How can a small protein grip a surface that is partly greasy and partly charged? The target, a helix-turn-helix domain-containing protein from Schaedlerella, offers aromatic and aliphatic side chains on its helices, mingled with lysines and bordered by loops bearing both positive and negative charges. The binder is a helical minibinder of 64 residues.

Target sequence: MQALIRKAEMDYCRSVRTLSRTNSRNTLVKRCKNMVYQQLHSRITSKDLAEQLEVSQSYLSRLFVREEGMKLTNYIAHVKIEAAKKKLLYTRDSYEEIAYALGFSTQSHFGQVFKKYAGMTPGQYQKLYRN

Starting binder: MSITEEDYRRIEAMDLRELQRLLISFQRDLYRLKERGLKGSPEYKELREQYNYAFSLFMQKEHQ

Here is the predicted structure of the unmutated complex.
Amino acid sequence: MQALIRKAEMDYCRSVRTLSRTNSRNTLVKRCKNMVYQQLHSRITSKDLAEQLEVSQSYLSRLFVREEGMKLTNYIAHVKIEAAKKKLLYTRDSYEEIAYALGFSTQSHFGQVFKKYAGMTPGQYQKLYRN
Amino acid sequence: MSITEEDYRRIEAMDLRELQRLLISFQRDLYRLKERGLKGSPEYKELREQYNYAFSLFMQKEHQ
């Protein structure tokens, strides 16, 4: 169900983009950001997003930095880590369950990315902000 | 059992407060199913799908 709904949403976005090409640059980055949230619980890459948006990865990457002031890959990680913070505080999911839910291949890699973006380990974050 | 189009419309219409309450309710139910050893059940999988959808929507609305 979720995969079918995600596919339908992406097909709709592609159709809207084609019809609205006169505003494509601003709409493209906005659509890219929405797609990151919509695919939050899957493994996503800037390559996947560029393919879905029907532009080159190089073009999307340059445009995203110009419009947002940060790399698309960093934006994806940032959104996933913000989601991880919420899951650590408001669910009883294990670190492994959170990592897999957010599309990380291993708990170890999740921990490394979490520390990079949150400034502390998932355990430290949970201990500091739990309750 | 699967998520209906009506369920998605209902969730999509919720504001942040309603979504937050829904997420709390989903987490409680998921935890109860897990404690009963039903993490692999169709019921758990469907509820997890609804939770994931609502969670993504909450994140998206919070940051718009």
């Amino acid at each position: 169900m979720q995969a079918l709904i995600r596919k339908a949403e992406m097909d709709y976005c592609r159709s809207v983009r084609t019809l609205s090409r006169t505003n494509s640059r601003n709409t493209l980055v906005k659509r890219c950001k929405n797609m990151v949230y919509q695919q939050l619980h899957s493994r996503i890459t800037s390559k996947d997003l560029a393919e879905q948006l029907e532009v080159s990865q190089s073009y999307l990457s340059r445009l995203f930095v110009r419009e947002e002031g940060m790399k698309l890959t960093n934006y994806i990680a940032h959104v996933k880590i913000e989601a991880a913070k919420k899951k650590l505080l408001y669910t009883r999911d294990s670190y492994e369950e959170i990592a897999y839910a957010l599309g990380f291949s291993t708990q170890s890699h999740f921990g490394q990315v979490f520390k990079k973006y949150a400034g502390m380990t998932p355990g430290q974050y949970q201990k500091l902000y739990r309750n | 059992m699967s998520i209906t189009e009506e369920d998605y419309r209902r969730i999509e219409a919720m504001d942040l407060r309603e979504l937050q309450r829904l997420l709390i309710s989903f987490q409680r139910d998921l935890y109860r199913l897990k404690e009963r050893g039903l993490k692999g059940s169709p019921e758990y999988k469907e509820l997890r799908e609804q939770y994931n959808y609502a969670f993504s929507l909450f994140m998206q609305k919070e940051h718009q």

All structures and outcomes here are computed from models of the interface, not measured. Each variant is compared with the parent, the best design up to that point.

What is the net effect of Y8K, in the binder's first helix, where Y8 only grazes the target's M1? None is predicted. K8 makes no lasting contact, so the tyrosine probably contributes little. The starting design remains the parent.

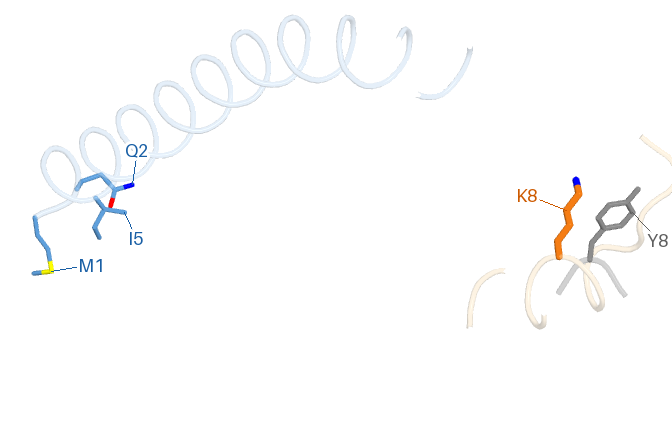
Y8K near the target's M1, Q2 and I5, with the old side chain gray, the new one orange and target residues blue. The close-ups each come from a single predicted structure, whose polar contacts are dashed; some don't hold up in repeat predictions, and the text doesn't count them.

Might F55L, in the third helix, be expected to bind more poorly, given that F55 rests against the target's L40, H41, A83, K86 and K87? Yes, poorer binding is expected, and F55 stays. Leucine reaches only the two lysines, and the binder shifts, gaining some contacts but losing the salt bridge from its K34 to the target's E97. Leucine seems too small to span the patch that the ring covers.

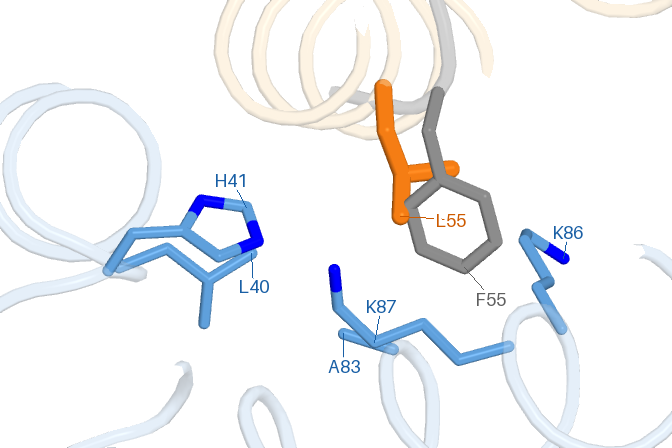
F55L with the target's L40, H41, A83, K86 and K87.

Do the parent and a variant with E12K, R48M, Y51S and Q60I bind about equally? In the parent, E12 is clear of the target, R48 pairs with its D93, Y51 brushes K87 and T91, and Q60 hydrogen-bonds to N34 while leaning on Y37. Yes, they are predicted to be about equal, so the parent stands. I60 still meets Y37, while the other three new residues hold no contact. The lost salt bridge and hydrogen bond may be dispensable, though combined changes can mask one another.

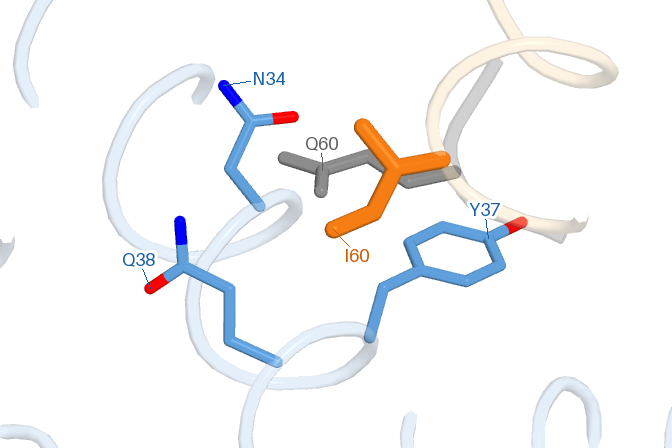
Q60I with the target's N34, Y37 and Q38.

Is there any binding penalty from Q27L, E49R, N52Q and M59I? The binder's Q27 touches the target's T91, E49 skims M1, N52 meets H41, and M59 lies across Y37, E82, A83 and K86. Yes, a large penalty is predicted, and the changes are dropped. The variant cannot be placed reliably on the target. Branched isoleucine may fit poorly where flexible methionine lies, but no change can be singled out.

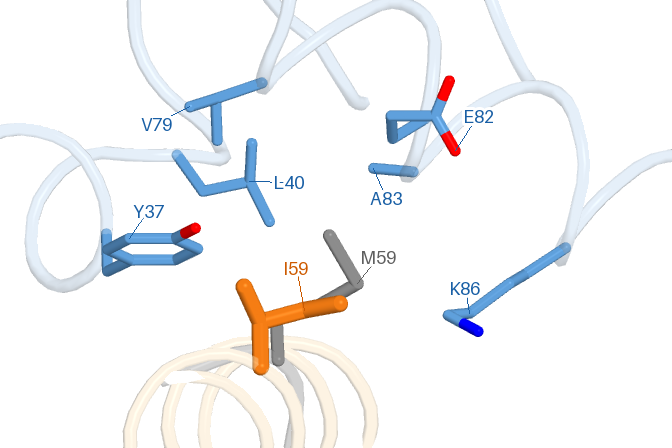
M59I, overlaid on the parent's pose, with the target's Y37, L40, V79, E82, A83 and K86.

Would Q27E, K34R, E49D and Y51M together outperform the parent? There Q27 rests on the target's T91, K34 pairs with E97, and E49 and Y51 make only glancing contacts. No, the variant is predicted to underperform and is set aside. E27 keeps T91 and hydrogen-bonds to the backbone of R92, but sits near the like-charged D93. In a shifted pose, R34 pairs with D93 instead of E97, the binder's R48 loses D93, and D49 and M51 touch nothing steadily. The rearranged charge pairs may account for the loss.

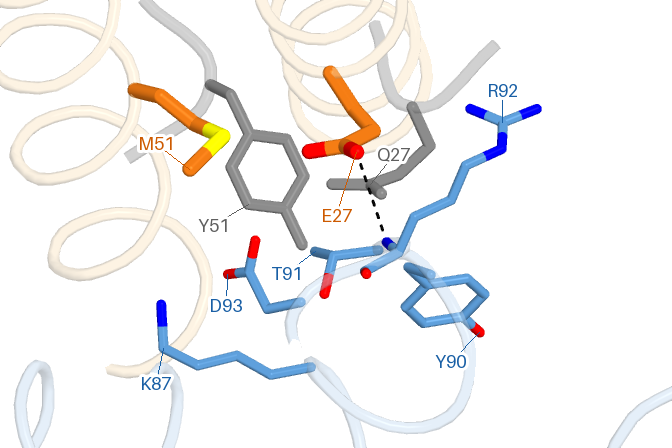
Q27E and Y51M with the target's K87, Y90, T91, R92 and D93.

What is the net effect of R28D, at a second-helix position where arginine has no lasting target contact? A net gain in binding is predicted. D28 forms a salt bridge with the target's R92, so the likely benefit is a negative charge in place of a positive one beside that arginine. This variant becomes the parent.

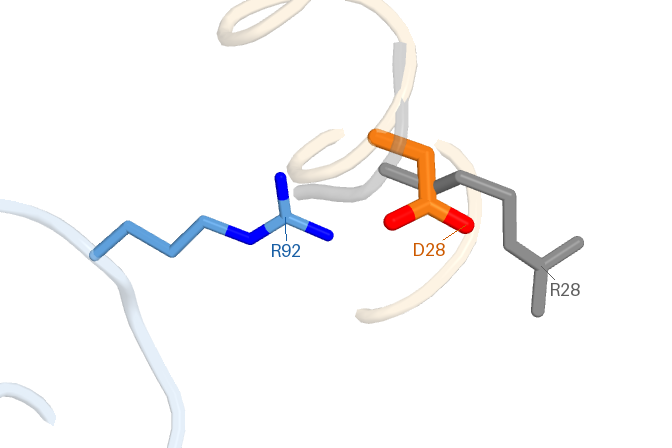
R28D with the target's R92.

Might Q27D bind more poorly, with the glutamine that touches the target's T91 replaced? No, it is predicted to bind far better, and it is carried forward. D27 keeps T91 and engages R92 twice, through a backbone hydrogen bond and a salt bridge, which apparently outweighs the nearby negative charge of D93. The earlier glutamate made no such bridge. Aspartate's shorter reach may suit this loop, although glutamate was tried with other changes and without D28.

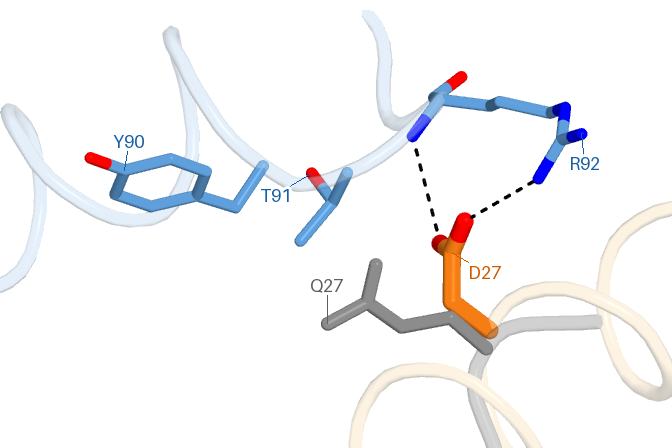
Q27D with the target's Y90, T91 and R92.

Is it true that a variant with D27M, K34L, N52E and F55Y binds about as well as this parent? The old residues hold, respectively, the target's T91 and R92, its E97, its H41, and the patch around A83. No, its predicted binding is far worse, and the parent is kept. No dependable arrangement of the complex emerges. Removing two salt-bridging side chains while adding a hydroxyl to the ring at 55 could all contribute.

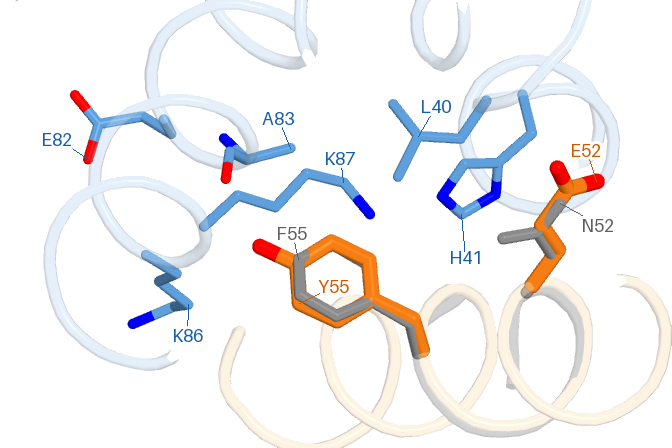
F55Y and N52E, overlaid on the parent's pose, with the target's L40, H41, E82, A83, K86 and K87.

Do D27Y, R48H, S56V and M59I carry any penalty? D27 grips the target's T91 and R92, R48 pairs with D93, S56 hydrogen-bonds to H41 and the backbone of Y37, and M59 covers the surface from Y37 to K86. Yes, the computed penalty is large, and none is kept. The binder's position becomes uncertain. Tyrosine lacks aspartate's charge and valine lacks serine's hydroxyl, which are plausible costs. M59I appears in a second large loss, but again in company.

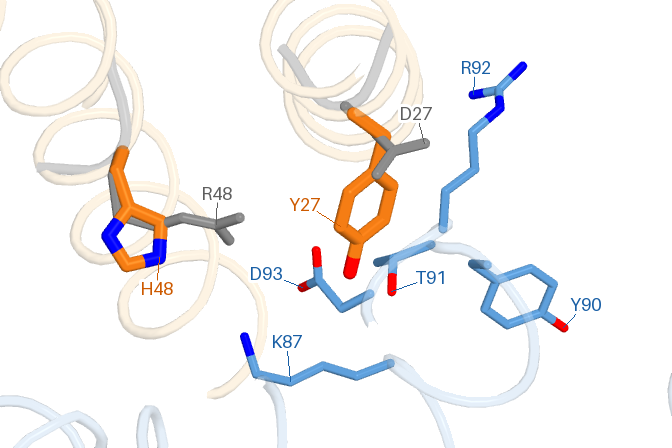
D27Y and R48H, overlaid on the parent's pose, with the target's K87, Y90, T91, R92 and D93.

True or false: Q60M, replacing the glutamine that bonds to the target's N34 and leans on Y37, would outperform the parent? False, the two are predicted to tie, and the parent stays. M60 lies against Y37 and Q38, and the binder's H63 gains a hydrogen bond to Y37. These contacts may simply offset the lost bond to N34.

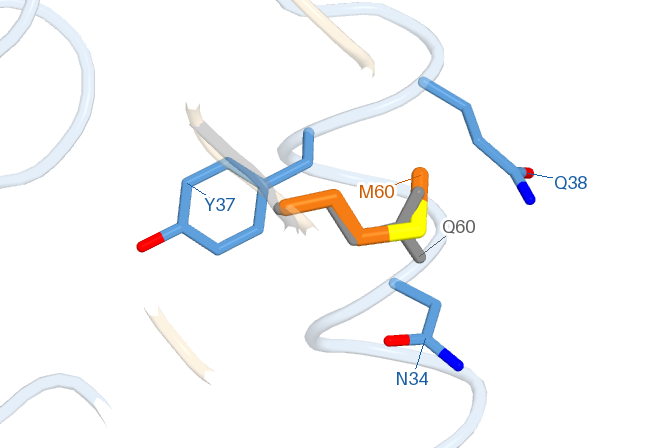
Q60M, with the old binder overlaid on the new pose, beside the target's N34, Y37 and Q38.

What is the net effect of Y51F, where the tyrosine lightly touches the target's K87 and T91? No net effect is predicted, and Y51 remains for this round. Without the hydroxyl, the ring settles against T91, a contact apparently too modest to matter alone.

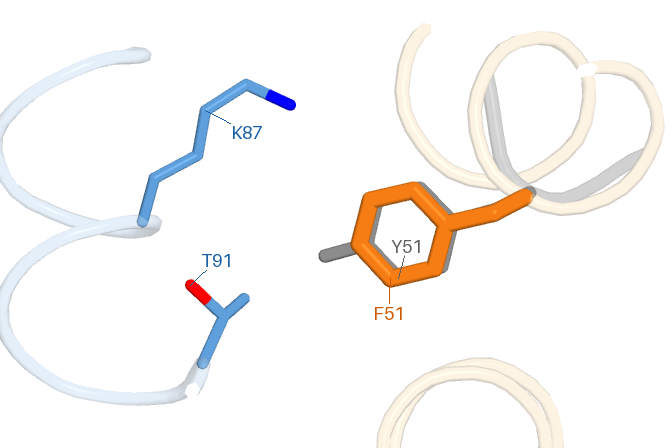
Y51F with the target's K87 and T91.

Might Y31E, K34E, Y51D and F55Y be expected to weaken binding? Y31 rests on the target's R92, K34 pairs with E97, Y51 skims K87 and T91, and F55 covers five residues around A83. Yes, far poorer binding is expected, so the parent holds. With no trustworthy model of the complex, the cause is open. E34 would face the like-charged E97, two aromatic rings are gone, and F55Y is never tested alone.

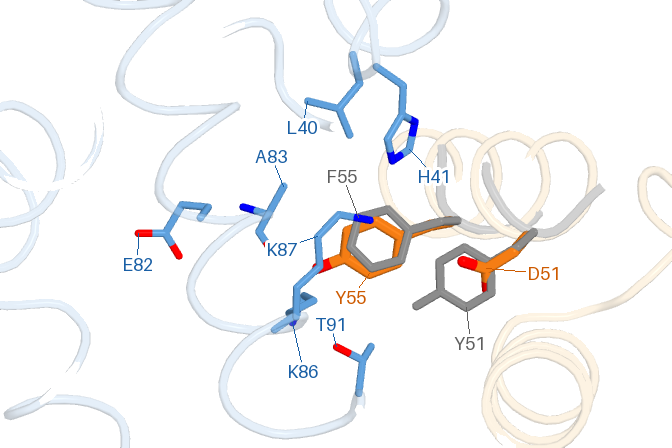
F55Y and Y51D, overlaid on the parent's pose, with the target's L40, H41, E82, A83, K86, K87 and T91.

Does M59H bind about as well as the parent, whose methionine contacts the target's Y37, E82, A83 and K86? Yes, about equally in the prediction, and M59 is retained. H59 touches Y37, L40, E82 and A83, and hydrogen-bonds to K86 and the backbone of V79. The cost of taking a polar ring out of water may cancel those new bonds.

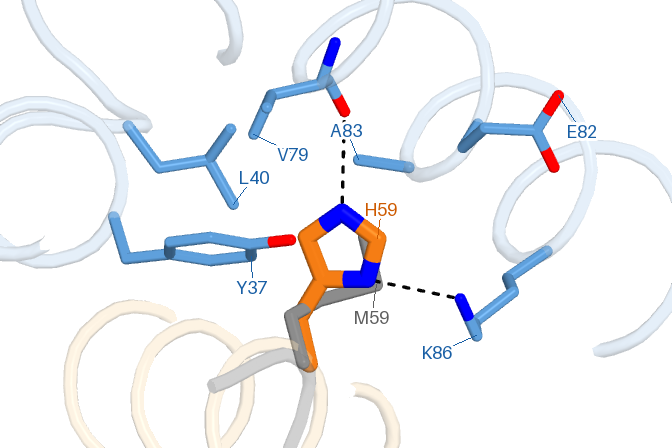
M59H with the target's Y37, L40, V79, E82, A83 and K86.

Is there any penalty from Q20A, Y51F, Q60M and H63S? Q20 has no steady partner, Y51 grazes the target's K87 and T91, Q60 meets N34 and Y37, and H63 lies on Y37. None is predicted; it is a bonus, and this variant becomes the parent. F51 contacts T91, M60 lies along N34 and Y37, S63 still touches Y37, and A20 stays clear. Y51F and Q60M were each neutral alone, so the gain may come from the other two changes or from the combination. The contacts do not settle which.

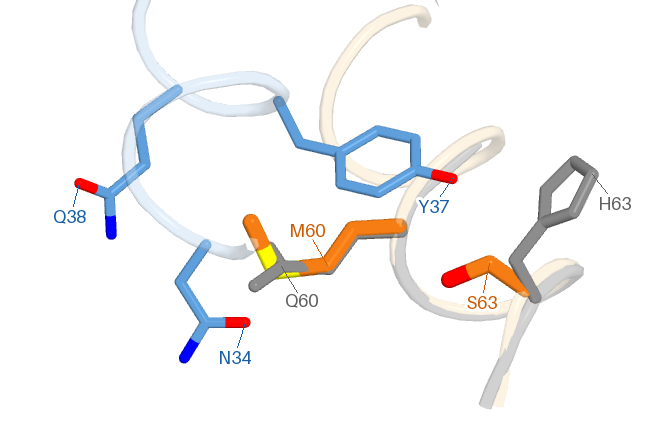
Q60M and H63S with the target's N34, Y37 and Q38.

Would F55L outperform this parent, in which F55 still meets the target's L40, H41, A83, K86 and K87? No, it is predicted to underperform by a wide margin, and F55 is kept. Leucine holds only H41 and K87. The binder's I24 picks up the target's I5, but its R48 comes near the like-charged K87. Both leucine variants lose L40 and A83, suggesting that the ring's reach to these nonpolar residues matters.

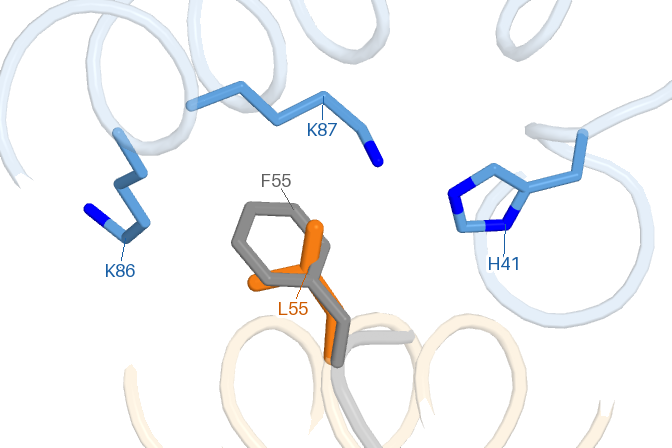
F55L, with the old binder overlaid on the new pose, beside the target's H41, K86 and K87.

What is the net effect of Y8K in this parent, where Y8 has no lasting target contact? None is predicted, and the parent is unchanged. K8 also finds no partner, as befits a position outside the interface.

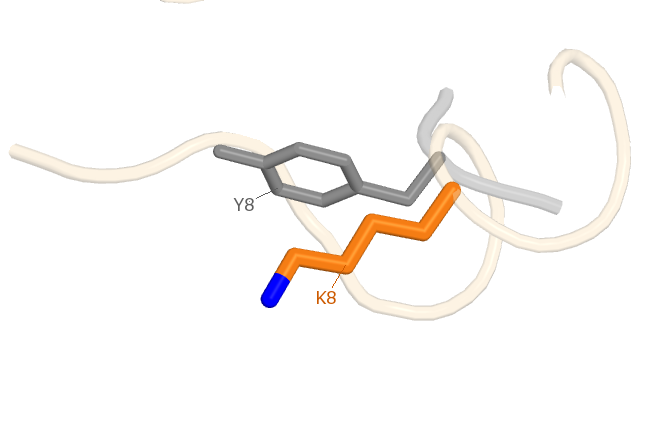
Y8K, with no target residue close enough to draw.

Might E5V bind more poorly, replacing a first-helix glutamate that holds no target contact? No, similar binding is expected, and E5 stays. Valine makes no contact either, so the lost charge probably goes unnoticed by the target.

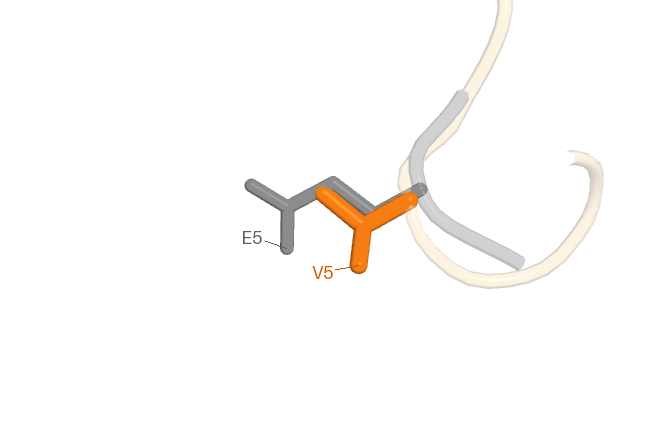
E5V, with the old binder overlaid on the new pose and no target residue close enough to draw.

The best design overall carries Q20A, Q27D, R28D, Y51F, Q60M and H63S. It is predicted to bind far better than the starting design, with a confidently modelled interface.

Final binder: MSITEEDYRRIEAMDLRELARLLISFDDDLYRLKERGLKGSPEYKELREQFNYAFSLFMMKESQ

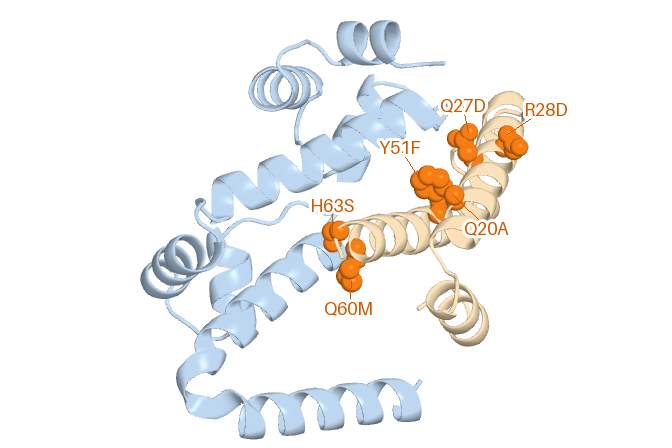
The final complex, with the target pale blue, the binder pale orange and side chains that differ from the start as orange spheres.

So what does this target want from a binder? The predictions favor aspartates at binder positions 27 and 28, both pairing with the target's R92, and phenylalanine at 55, spanning L40, H41, A83, K86 and K87. These have the clearest support, because single changes isolate them. Position 59 accepts methionine or histidine between the target's Y37 and K86.

The favored design also keeps Y31 against the target's R92, lysines at 34 and 39 facing E97, and a small hydrogen-bonding serine at 56 beside H41. Its R48 and E62 pair with the target's D93 and K86. None of these is tested alone. Positions 51 and 60 appear tolerant, with phenylalanine and methionine in the best combination, while 5 and 8 seem to matter little.

The predictions argue against leucine at 55 and arginine at 28. Nonpolar or bulky residues at 27, loss of lysine at 34, tyrosine at 55 and isoleucine at 59 also deserve caution, although they occur only in losing combinations, where the blame cannot be divided.